Side-chain replacements in a minibinder against a Pseudomonas DUF3077 protein

The target is a DUF3077 domain-containing protein from Pseudomonas, modelled with this sequence: MYKVTPNPPNDPNLALDQAQPPSSSLFSVTDDASSEMLIANSYETFSSVTALLLDLSDELTGKQRDVALAIHQLSELSVLLVDKLMARESASTVS

Its site is largely helical, with a hydrophobic surface that includes L38, F46, L52, V67, I71, L74 and L81. Polar residues such as S42 and S78 interrupt this surface, and K84, R88 and E89 lie toward one end.

The starting design is a 72-residue minibinder: DEEIKERLRRALELLKRIAVVLKRNADDDDDDDDEELLSIFKGNAKLFAYAAKELLGDDFDVDEYIYFIDNI

Predicted starting complex, target first:
């Protein structure tokens, strides 16, 4: 009697298969005050700053490198805070 | 580089706009969680501005930015 259980492949080398790349709003620079557009623009901008500063920090030295890494961390925090804003906006709408 | 400076200026503007939204939310419902989120966000925005000043230099008036954040 044999019993072969297929291992479900856990995907350890693909860290971003659940990433949300909302990269469709390349022209939305309008001054519209809607919270949804503000949140989307903020995600795009902070994600861009985060990636550019991490890459740039490899080319910088001294104080400028330290500052770039600090802004990188602050940009990541900004994304987390925008996430909390979005979650509260969704909850308020339901209520 | 000029590209990163442009991105930083845009980020600073968005931080101001988010702060205004958070202030409006906190004023509307007087919820302790909304006040805490606003407080944390204002701190993050001010630190971001000080750090960005180091890369932007004289093109960015950090004192005016801080004043805005503190007086929304």
């Amino acid at each position: 009697m044999y019993k072969v259980t297929p291992n479900p492949p856990n995907d350890p080398n693909l860290a971003l298969d659940q990433a949300q790349p909302p990269s469709s709003s390349l022209f939305s620079v309008t001054d519209d005050a809607s919270s949804e557009m503000l949140i989307a623009n903020s995600y795009e901008t902070f994600s861009s700053v985060t990636a550019l500063l991490l890459d740039l920090s490899d080319e910088l030295t001294g104080k400028q490198r330290d500052v770039a890494l600090a802004i990188h961390q602050l940009s990541e925090l900004s994304v987390l805070l925008v996430d909390k804003l979005m979650a509260r906006e969704s909850a308020s709408t339901v209520s | 580089d000029e590209e990163i400076k442009e991105r930083l200026r845009r980020a600073l503007e968005l931080l101001k706009r988010i702060a205004v939204v958070l202030k409006r939310n906190a004023d509307d419902d007087d919820d302790d969680d909304d006040e805490e989120l606003l407080s944390i966000f204002k701190g993050n925005a001010k630190l971001f501005a000080y750090a960005a000043k180091e890369l932007l230099g004289d093109d960015f008036d950090v004192d005016e930015y801080i004043y805005f954040i503190d007086n929304i």

It meets the target mainly through helices 1 and 2. All structures and binding outcomes here are computed predictions, not measurements. Each mutant is made from, and compared with, the best design so far, called the parent sequence.

The first mutant combines E3Q in helix 1 with D34R in helix 2. Binder E3 only grazes target L52, while D34 forms a salt bridge with target R88. In the prediction, this variant looks like a worse binder than the parent sequence. It has no reliable placement on the target. Repulsion between the arginines is plausible, but the replacements are not tested separately.

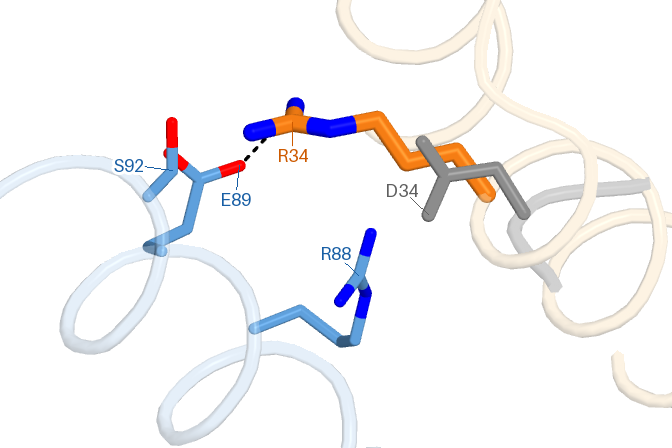
D34R beside target R88, E89 and S92, with the old side chain in gray, the new one in orange and target residues in blue. Each close-up shows one of several predicted models, with close polar atoms joined by dashes; the text goes by what most predictions agree on, which may be fewer bonds.

N44V replaces a helix 2 asparagine that lies against target L77 and L81 and hydrogen bonds to S78. Its predicted effect on binding is negative, and the binding mode becomes uncertain. A valine side chain cannot hydrogen bond, which suggests that pairing with the target serine matters in these hydrophobic surroundings.

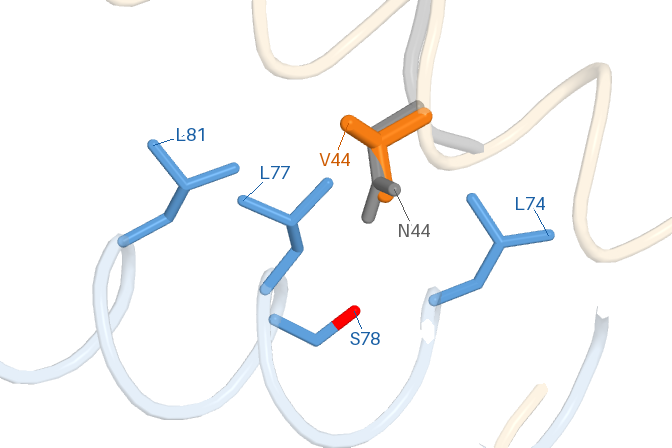
N44V with target L74, L77, S78 and L81.

D33W, F41V and L47V alter helix 2, where D33 pairs with target R88, F41 rests on target L81 and L47 on target L74. They yield a binder predicted to grip far less firmly than the parent sequence. No dependable complex emerges. Shrinking hydrophobic side chains and removing a charge could both contribute.

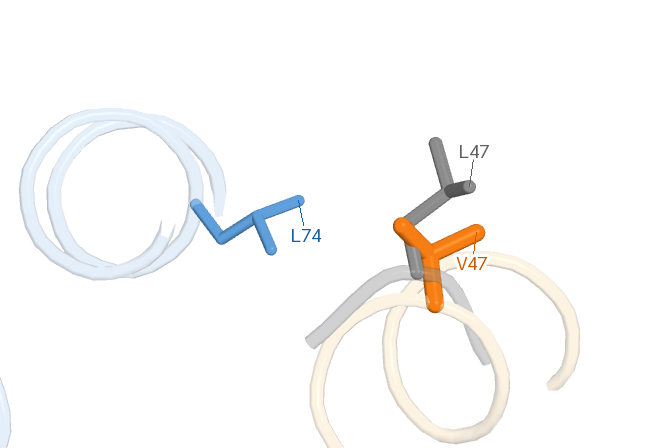
L47V beside target L74.

A11Y changes a helix 1 alanine that sits against target F46. The modelled variant looks like a worse binder than the parent sequence. Its contacts cannot be assigned with confidence, but the helices probably approach too closely here to admit a ring.

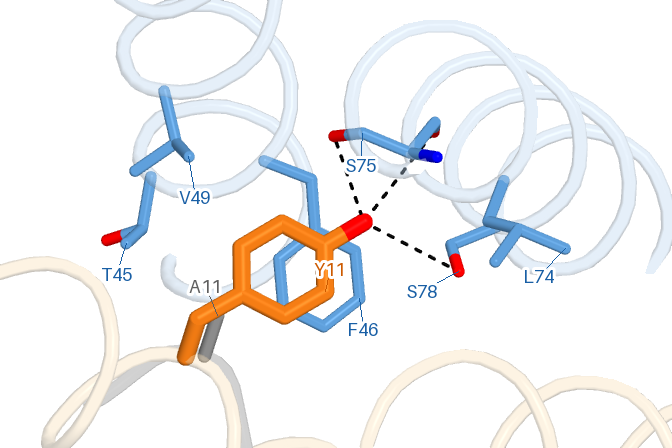
A11Y among target T45, F46, V49, L74, S75 and S78.

R7E and A11R in helix 1 come with L55R in helix 2. The original residues touch target L52, F46, and the V67 and I71 patch, respectively. The computed effect on binding is strongly negative, with no trustworthy pose. A likely cost is the burial of charged groups against hydrophobic surface, although no single replacement can be blamed.

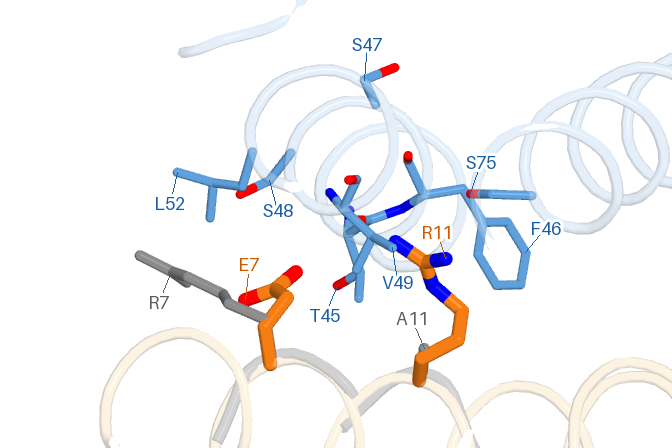
A11R and R7E, overlaid on the parent pose, near target T45, F46, V49 and L52.

I18Y changes a helix 1 contact with target L38 and F46, while D31E in the loop and D34E in helix 2 lengthen acids paired with target R88. The resulting binder is expected to hold the target much less firmly than the parent sequence. Its placement is unresolved. Both acids keep their charge, so crowding by tyrosine is a reasonable suspicion, though altered salt bridge geometry could also matter.

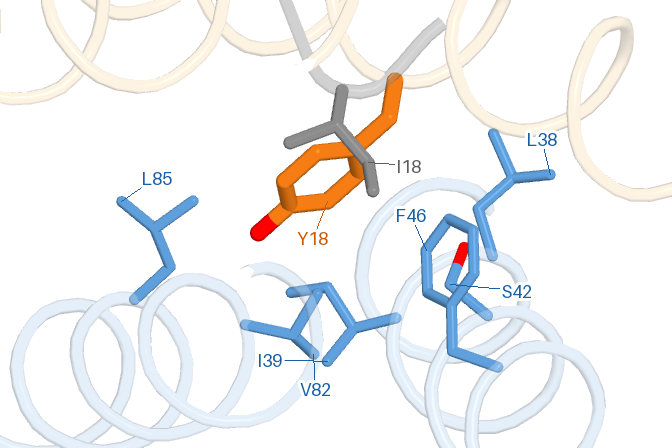
I18Y among target L38, I39, S42, F46, V82 and L85.

R17Q and A51Y replace a helix 1 arginine lying on target L38 and a helix 2 alanine touching target I71. This variant is predicted to be a better binder than the parent sequence, and both replacements are carried forward. Q17 keeps the contact with target L38, Y51 spreads across target V67, A70, I71 and L74, and binder N44 gains a hydrogen bond to the backbone of target L74. The ring plausibly covers surface that alanine leaves open, but its contribution is not separated from that of Q17.

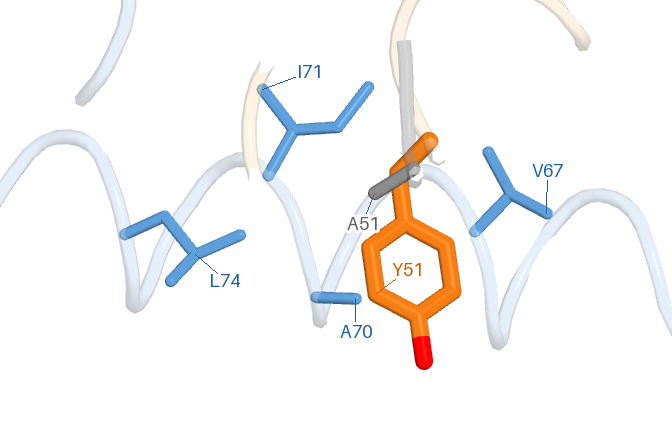
A51Y with target V67, A70, I71 and L74.

L37V shortens a helix 2 residue that leans on target K84. The predicted effect on binding is strongly negative. V37 still reaches that lysine, but binder D29 takes over from binder D31 in pairing with target R88, and binder N44 loses its bond to the target backbone. Valine branches close to the main chain and suits helices less well, so it may shift how helix 2 sits.

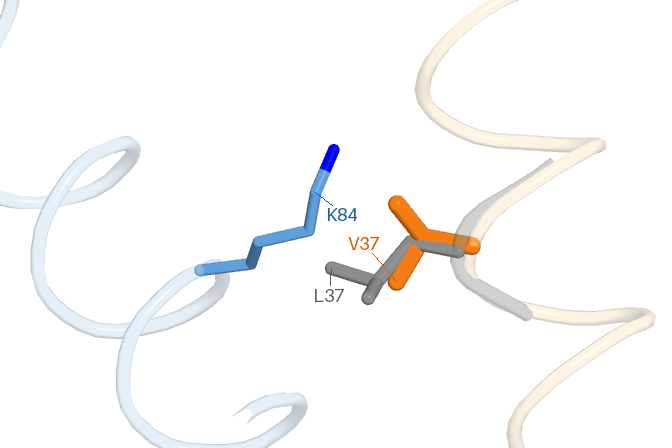
L37V beside target K84, with the parent binder overlaid on the mutant pose.

I18N puts a polar side chain in helix 1 where isoleucine meets target L38 and F46. It yields a binder predicted to grip more firmly, which becomes the parent sequence. N18 stays against target L38 and hydrogen bonds to S42. Binder L14 now reaches target F46, and binder I4 moves from target L53 to L56. Giving the serine hydroxyl a partner probably helps offset the lost hydrophobic bulk.

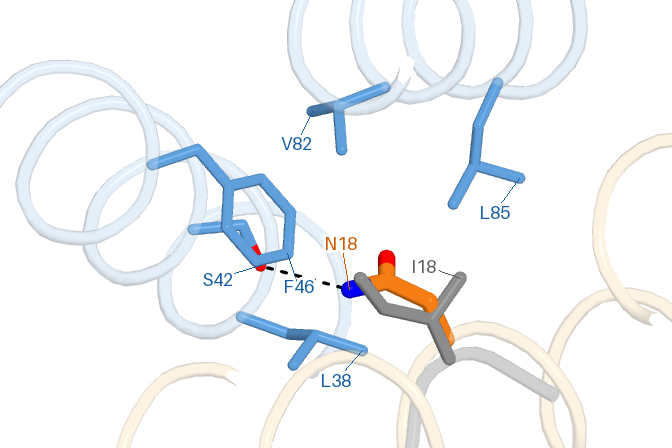
I18N among target L38, S42, F46, V82 and L85.

V21Y enlarges a helix 1 residue in only faint contact with target L38, L85 and E89. As modelled, the variant looks neither better nor worse than the parent sequence, and it is not kept. Y21 lies against target S35, L38 and L85 and hydrogen bonds to E89, while binder N25 loses its own bond to that glutamate. The gains and the loss may cancel.

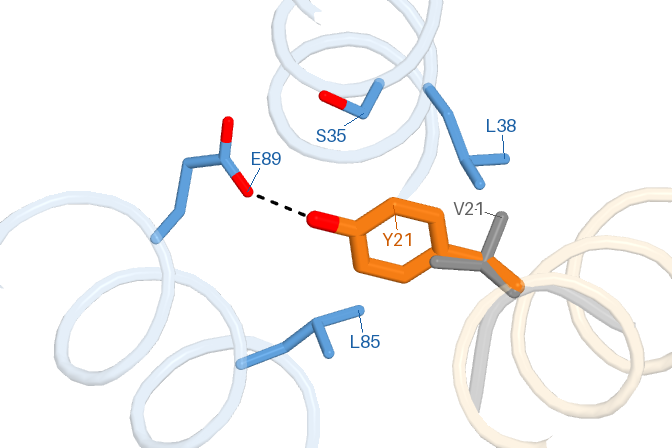
V21Y with target S35, L38, L85 and E89.

L14F in helix 1 is combined with D33E and E54H in helix 2. L14 contacts target N41, T45 and F46, D33 now only brushes target R88, and E54 pairs with target K63 while resting on V67. The computed effect on binding is strongly negative. Without a reliable structure, crowding by the ring and loss of the lysine salt bridge remain conjectures.

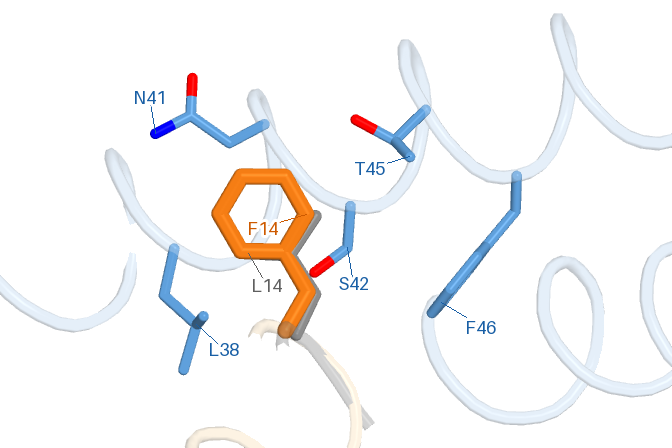
L14F, overlaid on the parent pose, near target L38, N41, S42, T45 and F46.

N44V and E54H are next paired in helix 2. N44 hydrogen bonds to target S78 and the L74 backbone and touches L77 and L81, while E54 engages target K63 and V67. The pair yields a binder expected to grip far less firmly than the parent sequence. V44 retains only target L81, and H54 only target V67. Binder R10 also loses its hydrogen bond to target T45, and binder L14 leaves target F46. The missing polar contacts are a likely cause, in line with N44V alone.

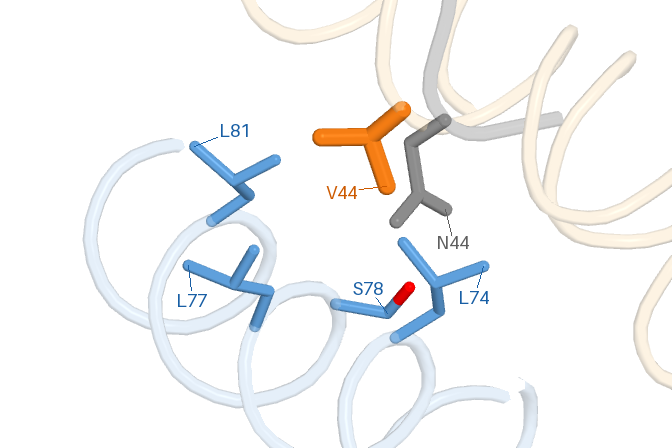
N44V near target L74, L77, S78 and L81.

D33Y and F48R also fall in helix 2, where D33 skims target R88 and F48 nestles against target I71, L74 and S75. The variant looks like a worse binder than the parent sequence in the prediction. It docks differently, with R48 on target L77 and L81 and hydrogen bonded to S78, while Y33 finds no stable partner. The surface that accommodates phenylalanine may be a poor home for a charge.

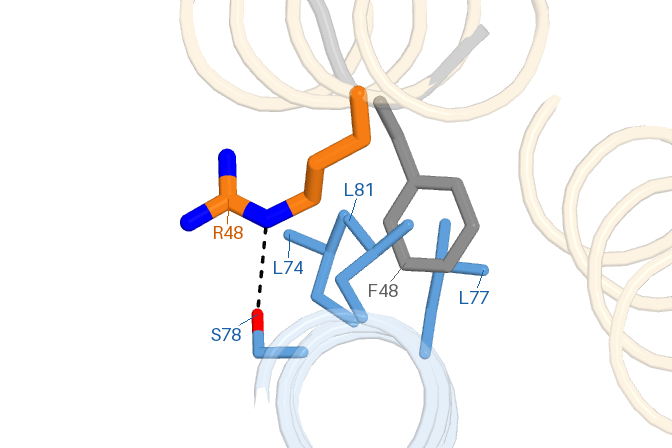
F48R with target L74, L77, S78 and L81, with the parent binder overlaid on the mutant pose.

R7L and N18I in helix 1 come with D34S in helix 2. R7 touches target L52, N18 meets target L38 and S42, and D34 pairs with target R88. The predicted effect on binding is positive, and all three enter the parent sequence. L7 covers target S48, V49 and L52, I18 exchanges the serine bond for target F46, and S34 hardly reaches target R88. Binder F48 gains target V49, while binder R10 loses its bond to target T45 and binder L14 leaves target F46. Broader packing by L7 is an attractive explanation, since asparagine was preferred at position 18 when tested alone, but no mutant isolates it.

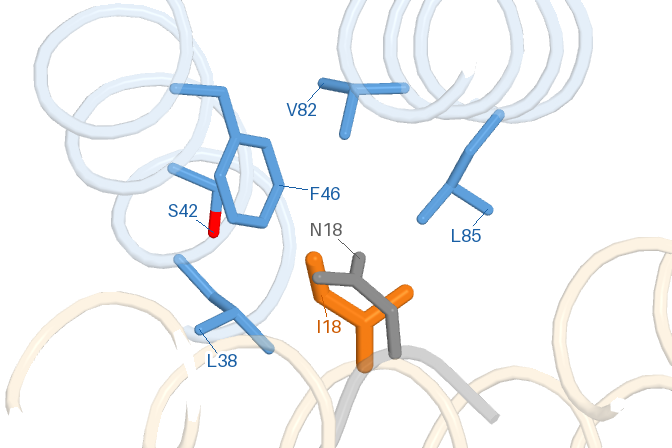
N18I among target L38, S42, F46, V82 and L85.

L15F and I18N in helix 1 are joined by E54H in helix 2. L15 touches target F46, I18 touches target L38 and F46, and E54 now rests only on target V67. They yield a binder predicted to hold much less firmly than the parent sequence. F15 adds target S78, N18 again bonds to target S42, H54 stays on target V67, and binder S34 bonds to target R88. These contacts do not explain the decline.

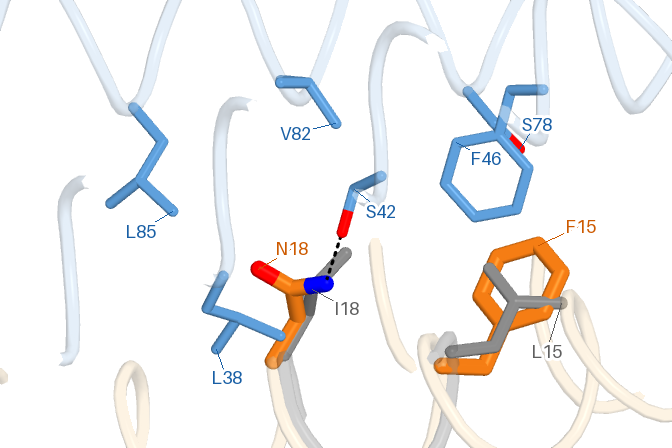
I18N and L15F with target L38, S42, F46, S78, V82 and L85.

D33E alone lengthens the helix 2 acid that lies just within reach of target R88. The modelled variant looks about as good a binder as the parent sequence, which is retained. E33 does form a salt bridge with that arginine, but this may add little because binder D29 and D31 already pair with it.

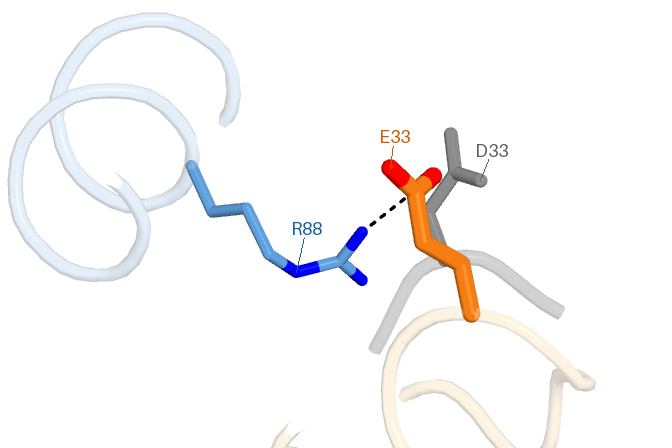
D33E beside target R88.

L15F and E54H, at the contacts with target F46 and V67, are now made with binder I18 left in place. The computed effect on binding is strongly negative, so the earlier decline does not require I18N. F15 touches target F46 and S78, H54 keeps target V67, and binder L7 loses target V49. The ring may wedge helix 1 outward. However, every mutant containing E54H fares far worse, and either replacement could be responsible.

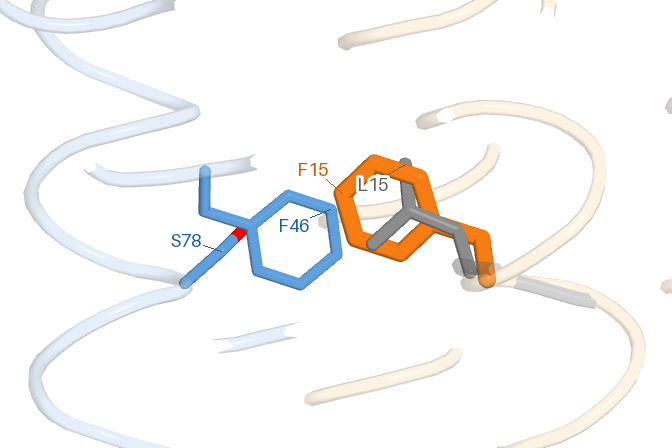
L15F with target F46 and S78.

R24K changes a helix 1 residue in glancing contact with D31 in a target loop. It yields a binder predicted to grip about as firmly as the parent sequence, and it is not adopted. K24 makes the same marginal contact, as might be expected when charge is conserved at the edge of an interface.

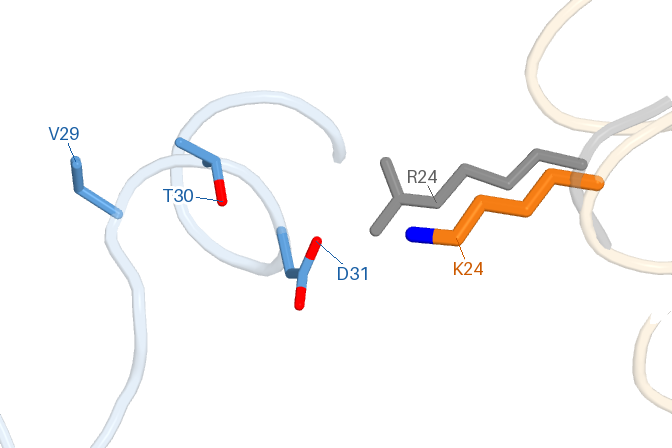
R24K near target V29, T30 and D31.

A11G removes the helix 1 methyl group that rests on target F46. The variant is predicted to be a worse binder than the parent sequence. G11 scarcely meets target T45 and F46, binder I18 loses target F46, and binder L7 and F48 lose target V49. New contacts from binder E3 to target L52 and binder F48 to target F46 apparently do not compensate. Glycine probably leaves a gap and may loosen the helix.

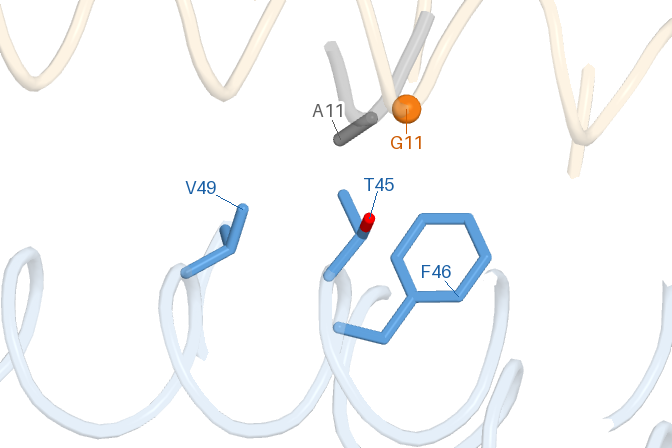
A11G with target T45, F46 and V49.

The best design overall carries R7L, R17Q, D34S and A51Y, with position 18 back to isoleucine, and is predicted to bind far better than the starting design through a confidently modelled interface. Its sequence is: DEEIKELLRRALELLKQIAVVLKRNADDDDDDDSEELLSIFKGNAKLFAYYAKELLGDDFDVDEYIYFIDNI

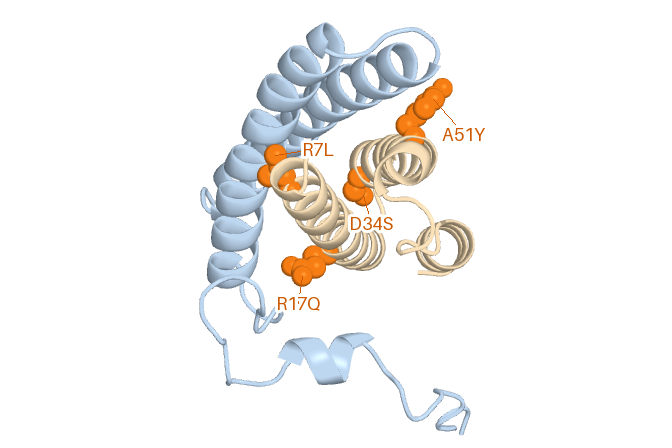
The final complex, with the target in pale blue, the binder in pale orange and side chains that differ from the start as orange spheres.

The predictions favor a binder with closely fitted hydrophobic side chains along both helices. On helix 1, this means leucine at position 7 against target V49 and L52, a small alanine at 11 against target F46, and leucines at 14 and 15. Position 18 can use isoleucine to reach target F46 or asparagine to bond with target S42. On helix 2, they favor aromatic residues at 48 and 51 over target I71 and L74, supported by binder L47 and L55, with binder L37, I40 and F41 along target L81 and K84. Position 44 is best left as asparagine, bonded to target S78 and the L74 backbone. Acids at binder positions 29 and 31 complement target R88, and further polar contacts at this end bring little predicted gain.

The predictions argue against tyrosine or glycine at binder position 11 and valine at 37 or 44. Less certainly, because the evidence comes from combined replacements, they also disfavor arginine at 11, 34, 48 or 55, aromatic rings at 14, 15 or 18, valine at 41 or 47, and histidine at 54.